# A minibinder against the NUDIX hydrolase YjhB

The starting design was a 67-residue minibinder that sat with its second helix against YjhB, an ADP-ribose pyrophosphatase of the NUDIX family.

Target sequence: MSVRVTGVVIEDGHVLLLDQDTGGGRSWSLPGGKVEAGETLAGALVREMREETGAEVEVGRLLYVCDHVPAGVVHITFEARRVGGVLGDVAGTDTRPIRAVAFVALADLPGLGFGERFVELARAGFPGAGSYMGEKAAIGL

Starting design: GNLIKVNIEKKSGEEVEVEAKTPKELKALLIQALAKALGFAPASFAGIADDYEDFSPEQIIRLIQEQ

The predicted pose of the binder on its target:
Amino acid sequence: MSVRVTGVVIEDGHVLLLDQDTGGGRSWSLPGGKVEAGETLAGALVREMREETGAEVEVGRLLYVCDHVPAGVVHITFEARRVGGVLGDVAGTDTRPIRAVAFVALADLPGLGFGERFVELARAGFPGAGSYMGEKAAIGL
Amino acid sequence: GNLIKVNIEKKSGEEVEVEAKTPKELKALLIQALAKALGFAPASFAGIADDYEDFSPEQIIRLIQEQ
């Protein structure tokens, strides 16, 4: 089993997203990544936010814990708050090119391919924060 | 260049056809087909691809077939 962390940064009804080339198409997604050996969950999220967005963040509430059984992955979603950094000031990586980092209005997420359930949860202020929510798809991610 | 074509029959009876220029693109498209079959929205595809980074294309095909 591996663990991946995802960060939700919302400012004035806009959520921080990455526009990445996925090799089979392009998509906007929440920033995050694999927890590495020797890292706490929060430490991994801070590192991933810095690497992928250039943002320095403080990790806030645990929002949801989900699994993705076919891949053997536990997905953990945290709320986070931007406290510094320069958005888009990221070193290039060989994994996936990041074309853009942007705050996107929650209302625009369905047009970017986000599930309606995630938009509903975000607009409601993430009810049941700290809960196990089952399969990752159940929260629209 | 020649295209790589894979036709997959799911347990449901539905057929999935994937066409790619390279093995890397093939794996990416197979993962997208799997994610769609599992009920993920398109915005989830990058994260799902990361979940399967250590899987072979053959393993992904088998997972699609089980849907």

At one end of helix 2, binder P42 and A43 lay against the target loop around G113. At the other, binder D50, D51 and E53 faced target R4 and R96. Binder F40, I48 and Y52 gathered around target H68, while helix 1 reached target G24 through Q32.

All structures and outcomes here are model predictions, and none has been tested experimentally. Each round applied one or more swaps to the working design, the best binder so far, and swaps were carried forward only where stated.

## Around target H68 and R4

Round 1 tried F40H/A46E/D51Y. Binder F40 had packed against target H68, K136, A137 and L141, and A46 had grazed the region of target Q20. Binder D51 had formed a salt bridge with target R4 and a hydrogen bond with H75. The mutant was predicted to bind far less avidly than the working design. No reliable pose emerged. Losing a hydrophobic anchor or a charge pair could explain this, but the swaps cannot be separated.

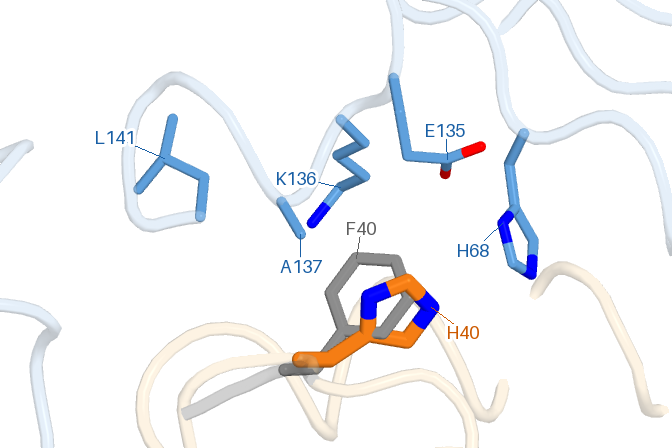
F40H laid onto the earlier pose, with the old side chain gray, the new one orange, and target H68, K136, A137 and L141 blue. These views use one predicted model apiece and draw its polar contacts as dashes; the text follows the consensus of the predictions, so the two can differ.

Round 2 tried E53P/L63I. Binder E53 had paired with target R4, and L63, in helix 3, had rested on target P70. Binding was computed to be weaker. I63 still met P70, but P53 made no lasting contact, and binder S44 lost its hydrogen bond to target L141. Proline may have constrained the loop unfavorably, although I63 could also have contributed.

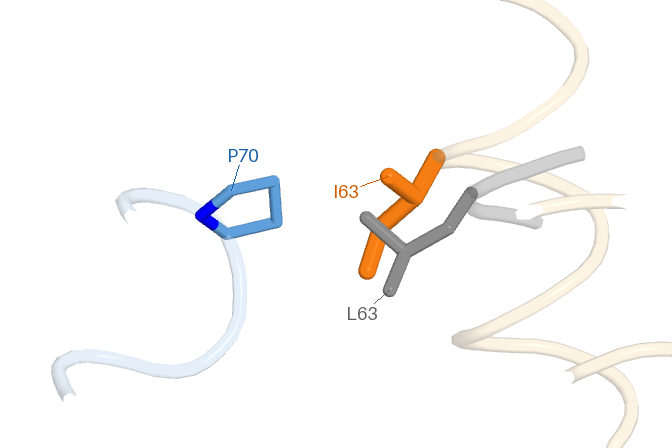
L63I beside target P70.

In round 3, A28I/S44R/D51A changed binder A28, which had brushed target T22 to G24, S44, which had bonded to the backbone of target L141, and D51, the partner of target R4 and H75. The variant was predicted to bind far worse. It could not be placed with confidence. Alanine can make neither of the aspartate's polar interactions, though the bulkier residues at 28 and 44 may also have interfered.

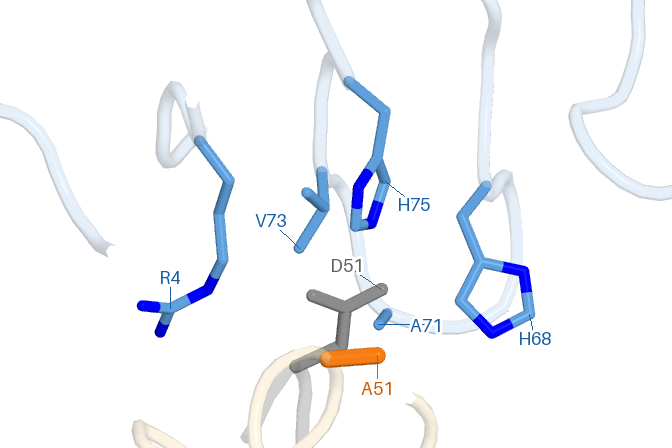
D51A with target R4, H68, V73 and H75.

Round 4 combined I48L/E53P, where binder I48 had leaned on target H68 and E53 had paired with target R4. The model made this a far looser partner. It gave no dependable pose. Since a pose had survived E53P in round 2, suspicion falls on leucine's different shape at 48, or on the combination.

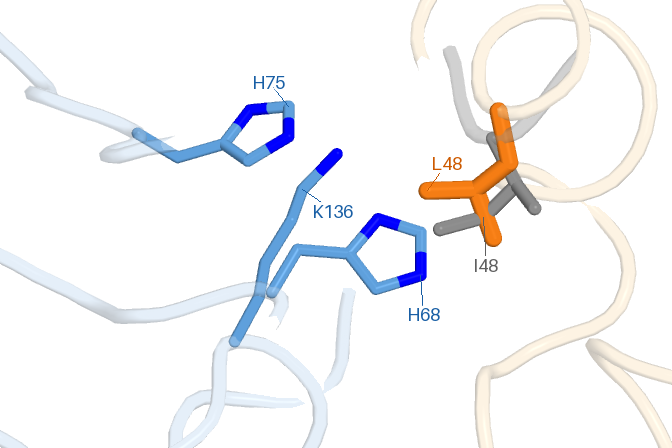
I48L with target H68, H75 and K136.

## The flanks at target G113 and P70

Round 5 examined P42N/S44I. Binder P42 had lain against target G113, and S44 had bonded to target L141. Predicted binding was essentially unaffected, and the swaps were not kept. N42 only skimmed G113, but I44 made a backbone hydrogen bond to it and packed against target A137, so gains and losses may have cancelled.

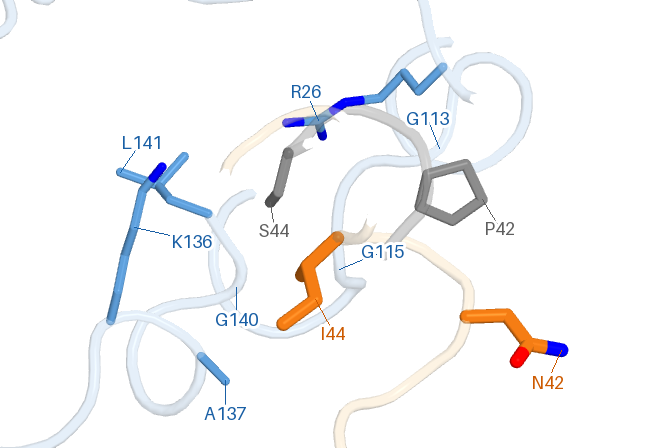
P42N/S44I with target G113, A137 and L141.

Round 6 tried E53D/F55A in the loop after helix 2, where binder E53 had reached target R4 and F55 had covered target A71. With these swaps, the binder was expected to attach less firmly. Neither new residue held a steady contact. Both were probably too short, and a new salt bridge from binder D50 to target R4 did not make up the difference.

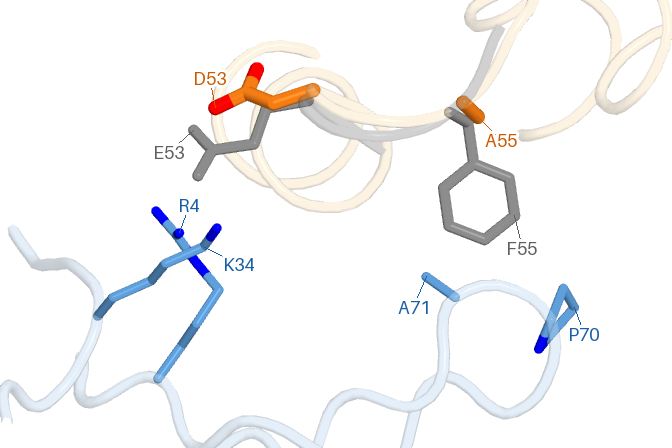
E53D/F55A with target R4, P70 and A71.

Round 7 made F55Q alone, replacing the ring that lay on target A71. The mutant was predicted to bind less avidly. Glutamine made only glancing contact with target P70 and A71. Together with round 6, this suggests that the small nonpolar patch prefers a large hydrophobic partner.

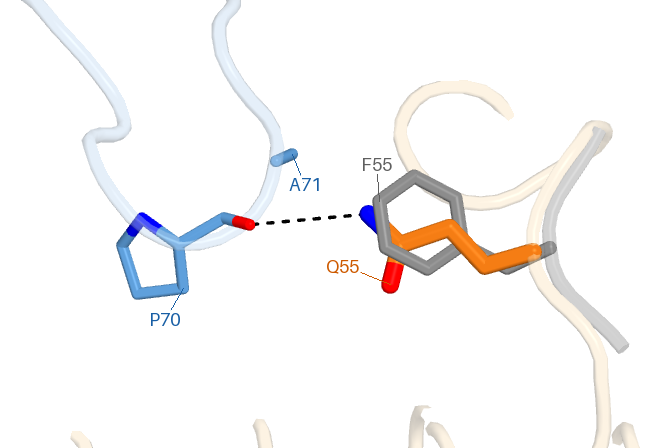
F55Q beside target P70 and A71.

Round 8 tried L38Y/A43E/S44Q. Binder L38 had grazed target H68 and P70, A43 had fitted against target G113 and F114 with a backbone hydrogen bond, and S44 had bonded to target L141. The computation gave weaker binding. The pose shifted, and although Y38 packed against P70, E43 and Q44 hardly reached the target. A long, charged residue at 43 may be incompatible with such a close backbone approach, but it was not tested alone.

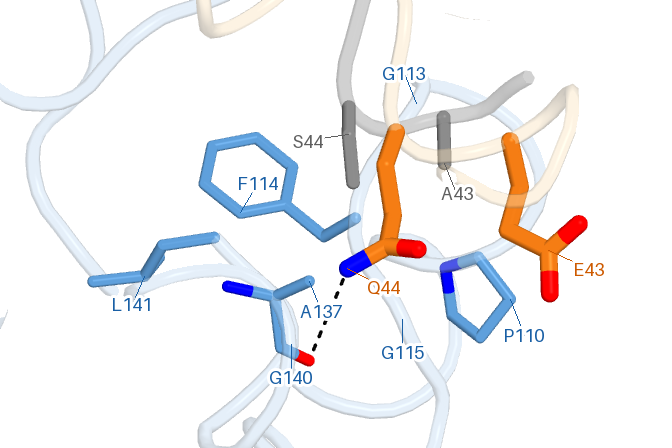
A43E/S44Q with target G113, F114 and L141, the old binder laid onto the new pose.

In round 9, F40R/D51V/L63E replaced the binder's ring between target H68 and L141, its aspartate at target R4 and H75, and its leucine on target P70. The variant was predicted to bind far worse. No trustworthy pose was found. Charges had replaced hydrophobic contacts, and valine could not pair with R4. Every D51 replacement had now lost the pose, though always in company with other swaps.

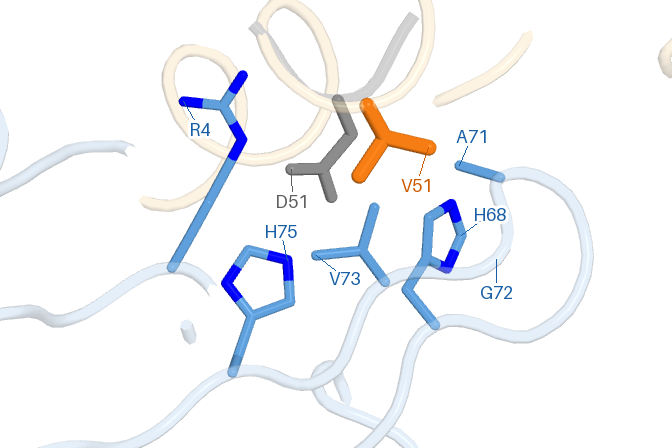
D51V laid onto the earlier pose, with target R4, H68, V73 and H75.

## Binder helix 1

Round 10 tried E25K/L38M. Binder E25 had lightly touched target G23, as L38 had target H68 and P70. The model made this a tighter partner, and it became the working design. K25 remained marginal, whereas M38 packed against both H68 and P70. Flexible methionine plausibly reached a surface that branched leucine could not, though the charge reversal at 25 may share the credit.

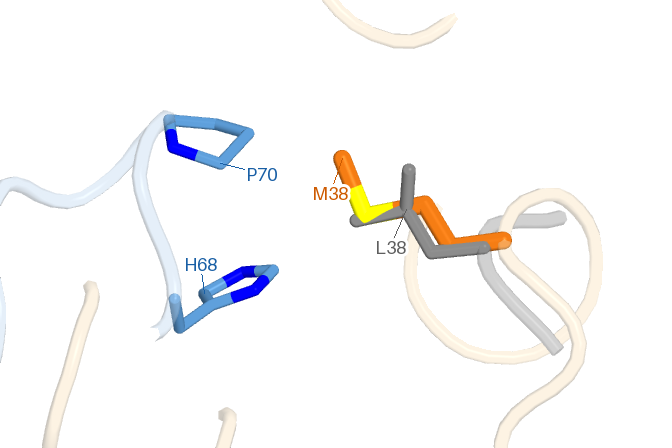
L38M with target H68 and P70.

Round 11 examined K25R, at the binder lysine bordering target G23. Predicted binding was diminished. Arginine merely brushed target G23 and G24, and the contacts do not explain the loss.

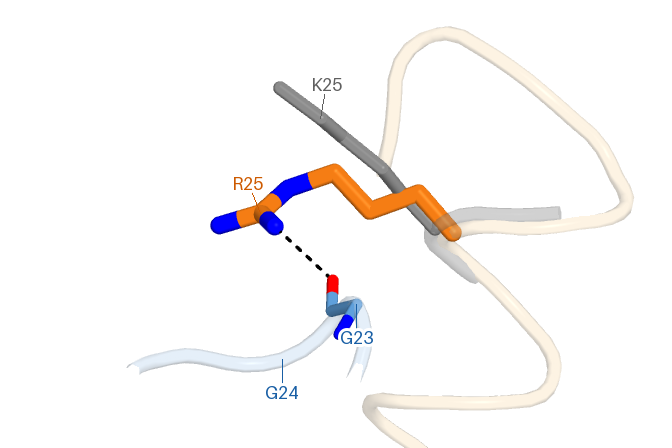
K25R beside target G23 and G24.

## Binder helix 2 and its neighbors

Round 12 tried G47Q, at a binder glycine with no persistent target contact. Carrying it, the binder was expected to attach more firmly, and the swap was kept. Q47 hydrogen-bonded to target K136 and the backbone of target L30, and also packed against K136. Elsewhere binder L29 settled on target G24 and binder A41 on target F114 and L141, while A43 and S44 gave up some contact. Glutamine apparently spanned an empty space and brought its amide to polar partners.

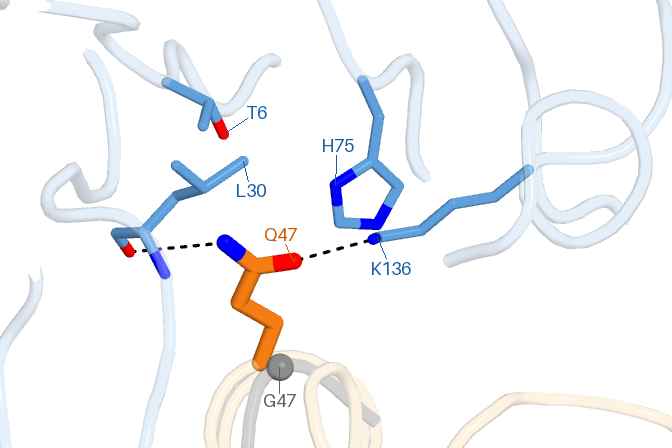
G47Q with target T6, L30, H75 and K136.

Round 13 tried P42L/A49E/Y52M. Binder P42 had met target S27 and G113, and A49 had grazed target R96. Binder Y52 had hydrogen-bonded to target H68 while covering H68, P70 and A71. The mutant was predicted to bind less avidly. L42 kept proline's contacts and E49 gained a salt bridge to R96, but M52 retained only the packing on H68. Losing tyrosine's broad ring and hydrogen bond may have outweighed the gains.

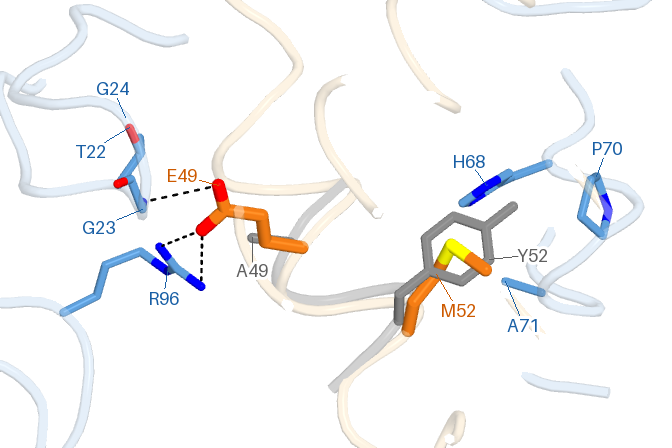
Y52M/A49E with target T22, H68, P70, A71 and R96.

Round 14 combined L29Y/I48M. Binder L29 had rested on target G24, while I48 by now only skirted target H68 and K136. Binding was computed to be weaker. Y29 still met G24 and M48 packed against H68, but binder K25, A41 and P42 lost contacts. The new side chains may have nudged the binder out of its fit, though the contacts single out neither.

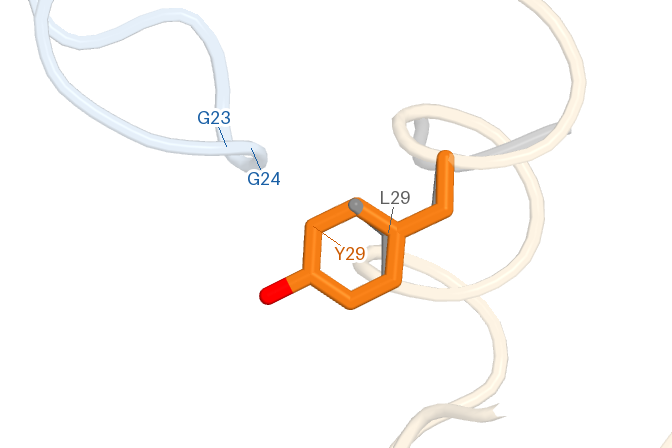
L29Y beside target G23 and G24.

Round 15 made F45L, at a binder ring in faint contact with target T22 and S27. The variant was predicted to bind worse. L45 just reached T22, and binder K25, L29 and Q32 lost their packing on target G23 and G24. The phenylalanine may therefore act indirectly, supporting helix 1 against that glycine-rich loop.

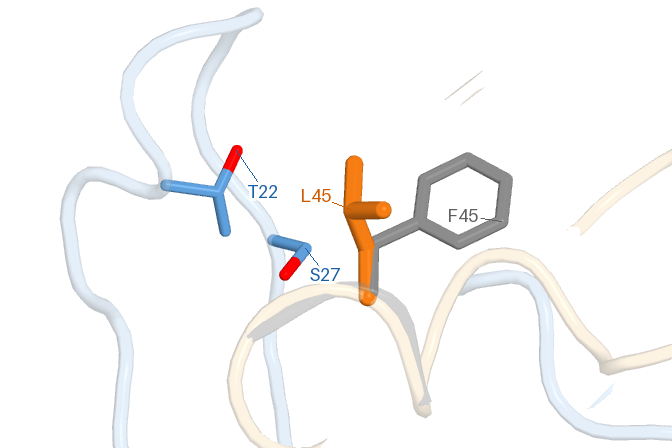
F45L with target T22 and S27.

Round 16 tried Q47L/A49E/Y52V. Binder Q47 had bonded to target L30 and K136, A49 had bordered target R96, and Y52 had covered target H68, P70 and A71. The model made this a far looser partner. L47 packed against target R4 without the hydrogen bonds, and V52 scarcely reached its patch. E49 again paired with R96, apparently too little to offset the losses at 47 and 52.

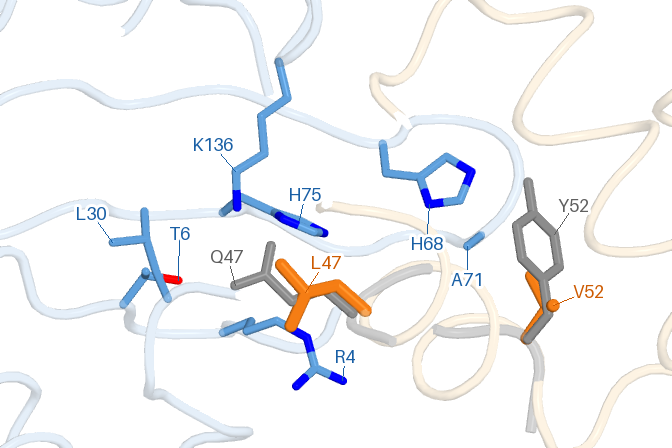
Q47L/Y52V with target R4, L30, H68, A71 and K136.

Round 17 examined L29K/Q47E/A49Q. Binder L29 had lain on target G24, Q47 had bonded to target L30 and K136, and A49 had sat near target R96. Predicted binding was about the same, so the working design stood. K29 lost contact and Q49 brushed target T22, but E47 formed salt bridges with target R4 and K136 and a hydrogen bond with T6. Glutamate seems to suit this basic site, perhaps balancing the losses along helix 1.

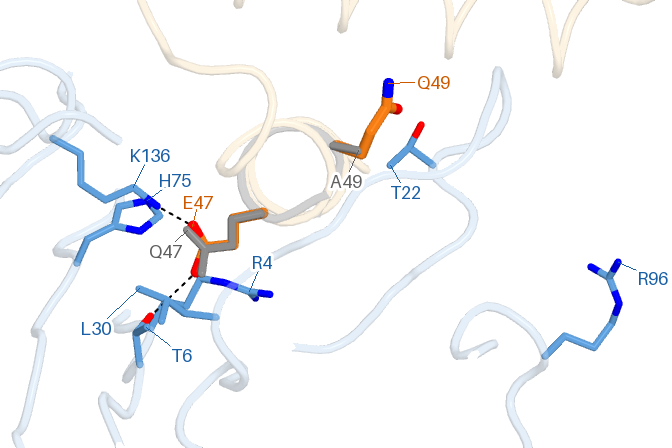
Q47E/A49Q with target R4, T6, T22 and K136.

## The ends of binder helix 2

Round 18 tried A41P/A49Q/D50G. Binder A41 had contacted target F114 and L141, and A49 had grazed target R96. Binder D50 had made a salt bridge with R96 and a backbone hydrogen bond with target R4. With these swaps, the binder was expected to attach more firmly, and all were kept. P41 packed against target G115, Q49 stayed peripheral, and G50 preserved the bond to R4. The backbone of binder A46 now engaged R96, and Q47 traded target L30 for T6. Proline may have stiffened the approach to the helix, or glycine let it settle differently, but no swap was isolated.

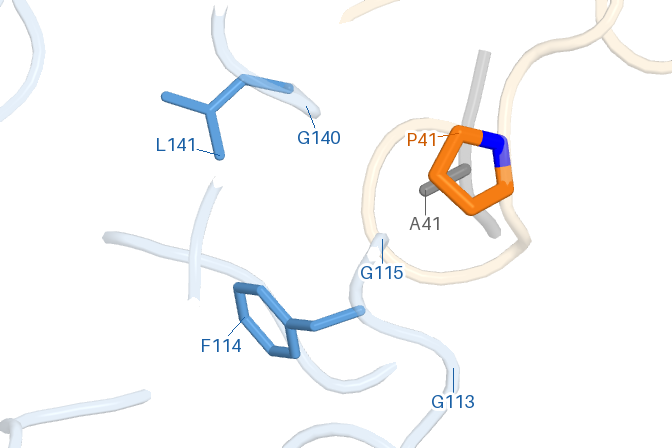
A41P with target F114, G115 and L141.

Round 19 made E53Q, at the binder glutamate paired with target R4. The mutant was predicted to bind much as the working design did, and was not kept. Q53 only brushed R4, so the salt bridge seems dispensable in this background. The earlier losses involving position 53 may have owed more to proline or the accompanying swaps.

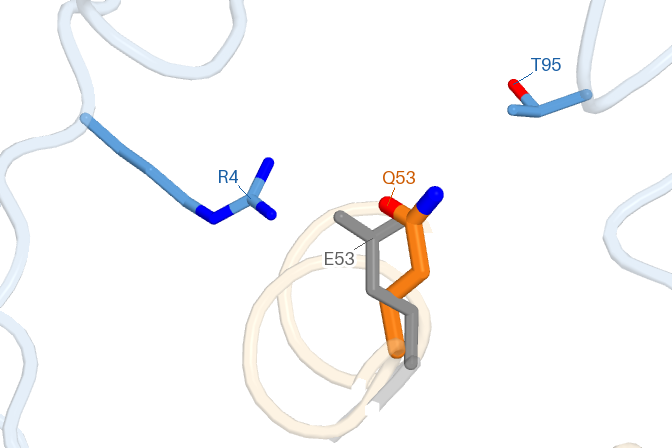
E53Q with target R4 and T95.

## The whole interface

The best design came from round 18 and carried E25K/L38M/A41P/G47Q/A49Q/D50G. It was predicted to bind far better than the starting design, with a confidently modelled interface.

Final design: GNLIKVNIEKKSGEEVEVEAKTPKKLKALLIQALAKAMGFPPASFAQIQGDYEDFSPEQIIRLIQEQ

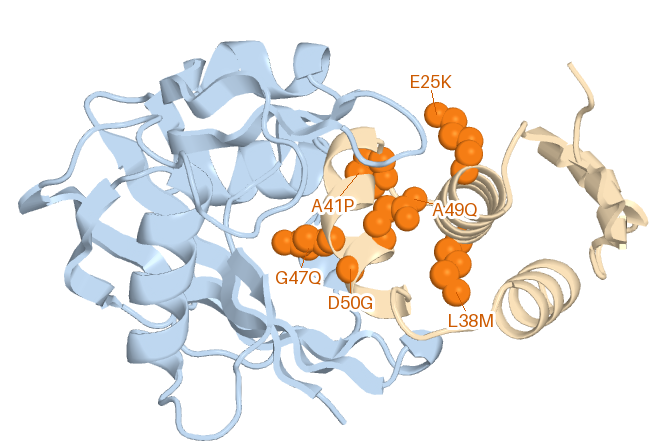
The final complex, with the target pale blue, the binder pale orange, and side chains that differ from the start as orange spheres.

The predictions favor hydrophobic cover over target H68, P70 and A71, supplied by binder M38 and the aromatic residues F40, Y52 and F55. They also favor a long polar side chain at binder position 47, glutamine or possibly glutamate, reaching target K136 and T6, and an aspartate at 51 facing target R4 and H75. Compact residues such as binder P41 and A43 appear to suit the target loop from G113 to G115. Single swaps support Q47, F45, F55 and lysine over arginine at 25, whereas the other preferences are inferred from combinations.

The models argue against shrinking the binder's aromatic residues or making them polar, replacing D51 or I48, and putting a hydrophobic residue at 47 or a long charged one at 43. Peripheral salt bridges were a poor guide to predicted affinity: adding one at binder position 49 rescued neither variant that carried it, and those at 50 and 53 could be given up.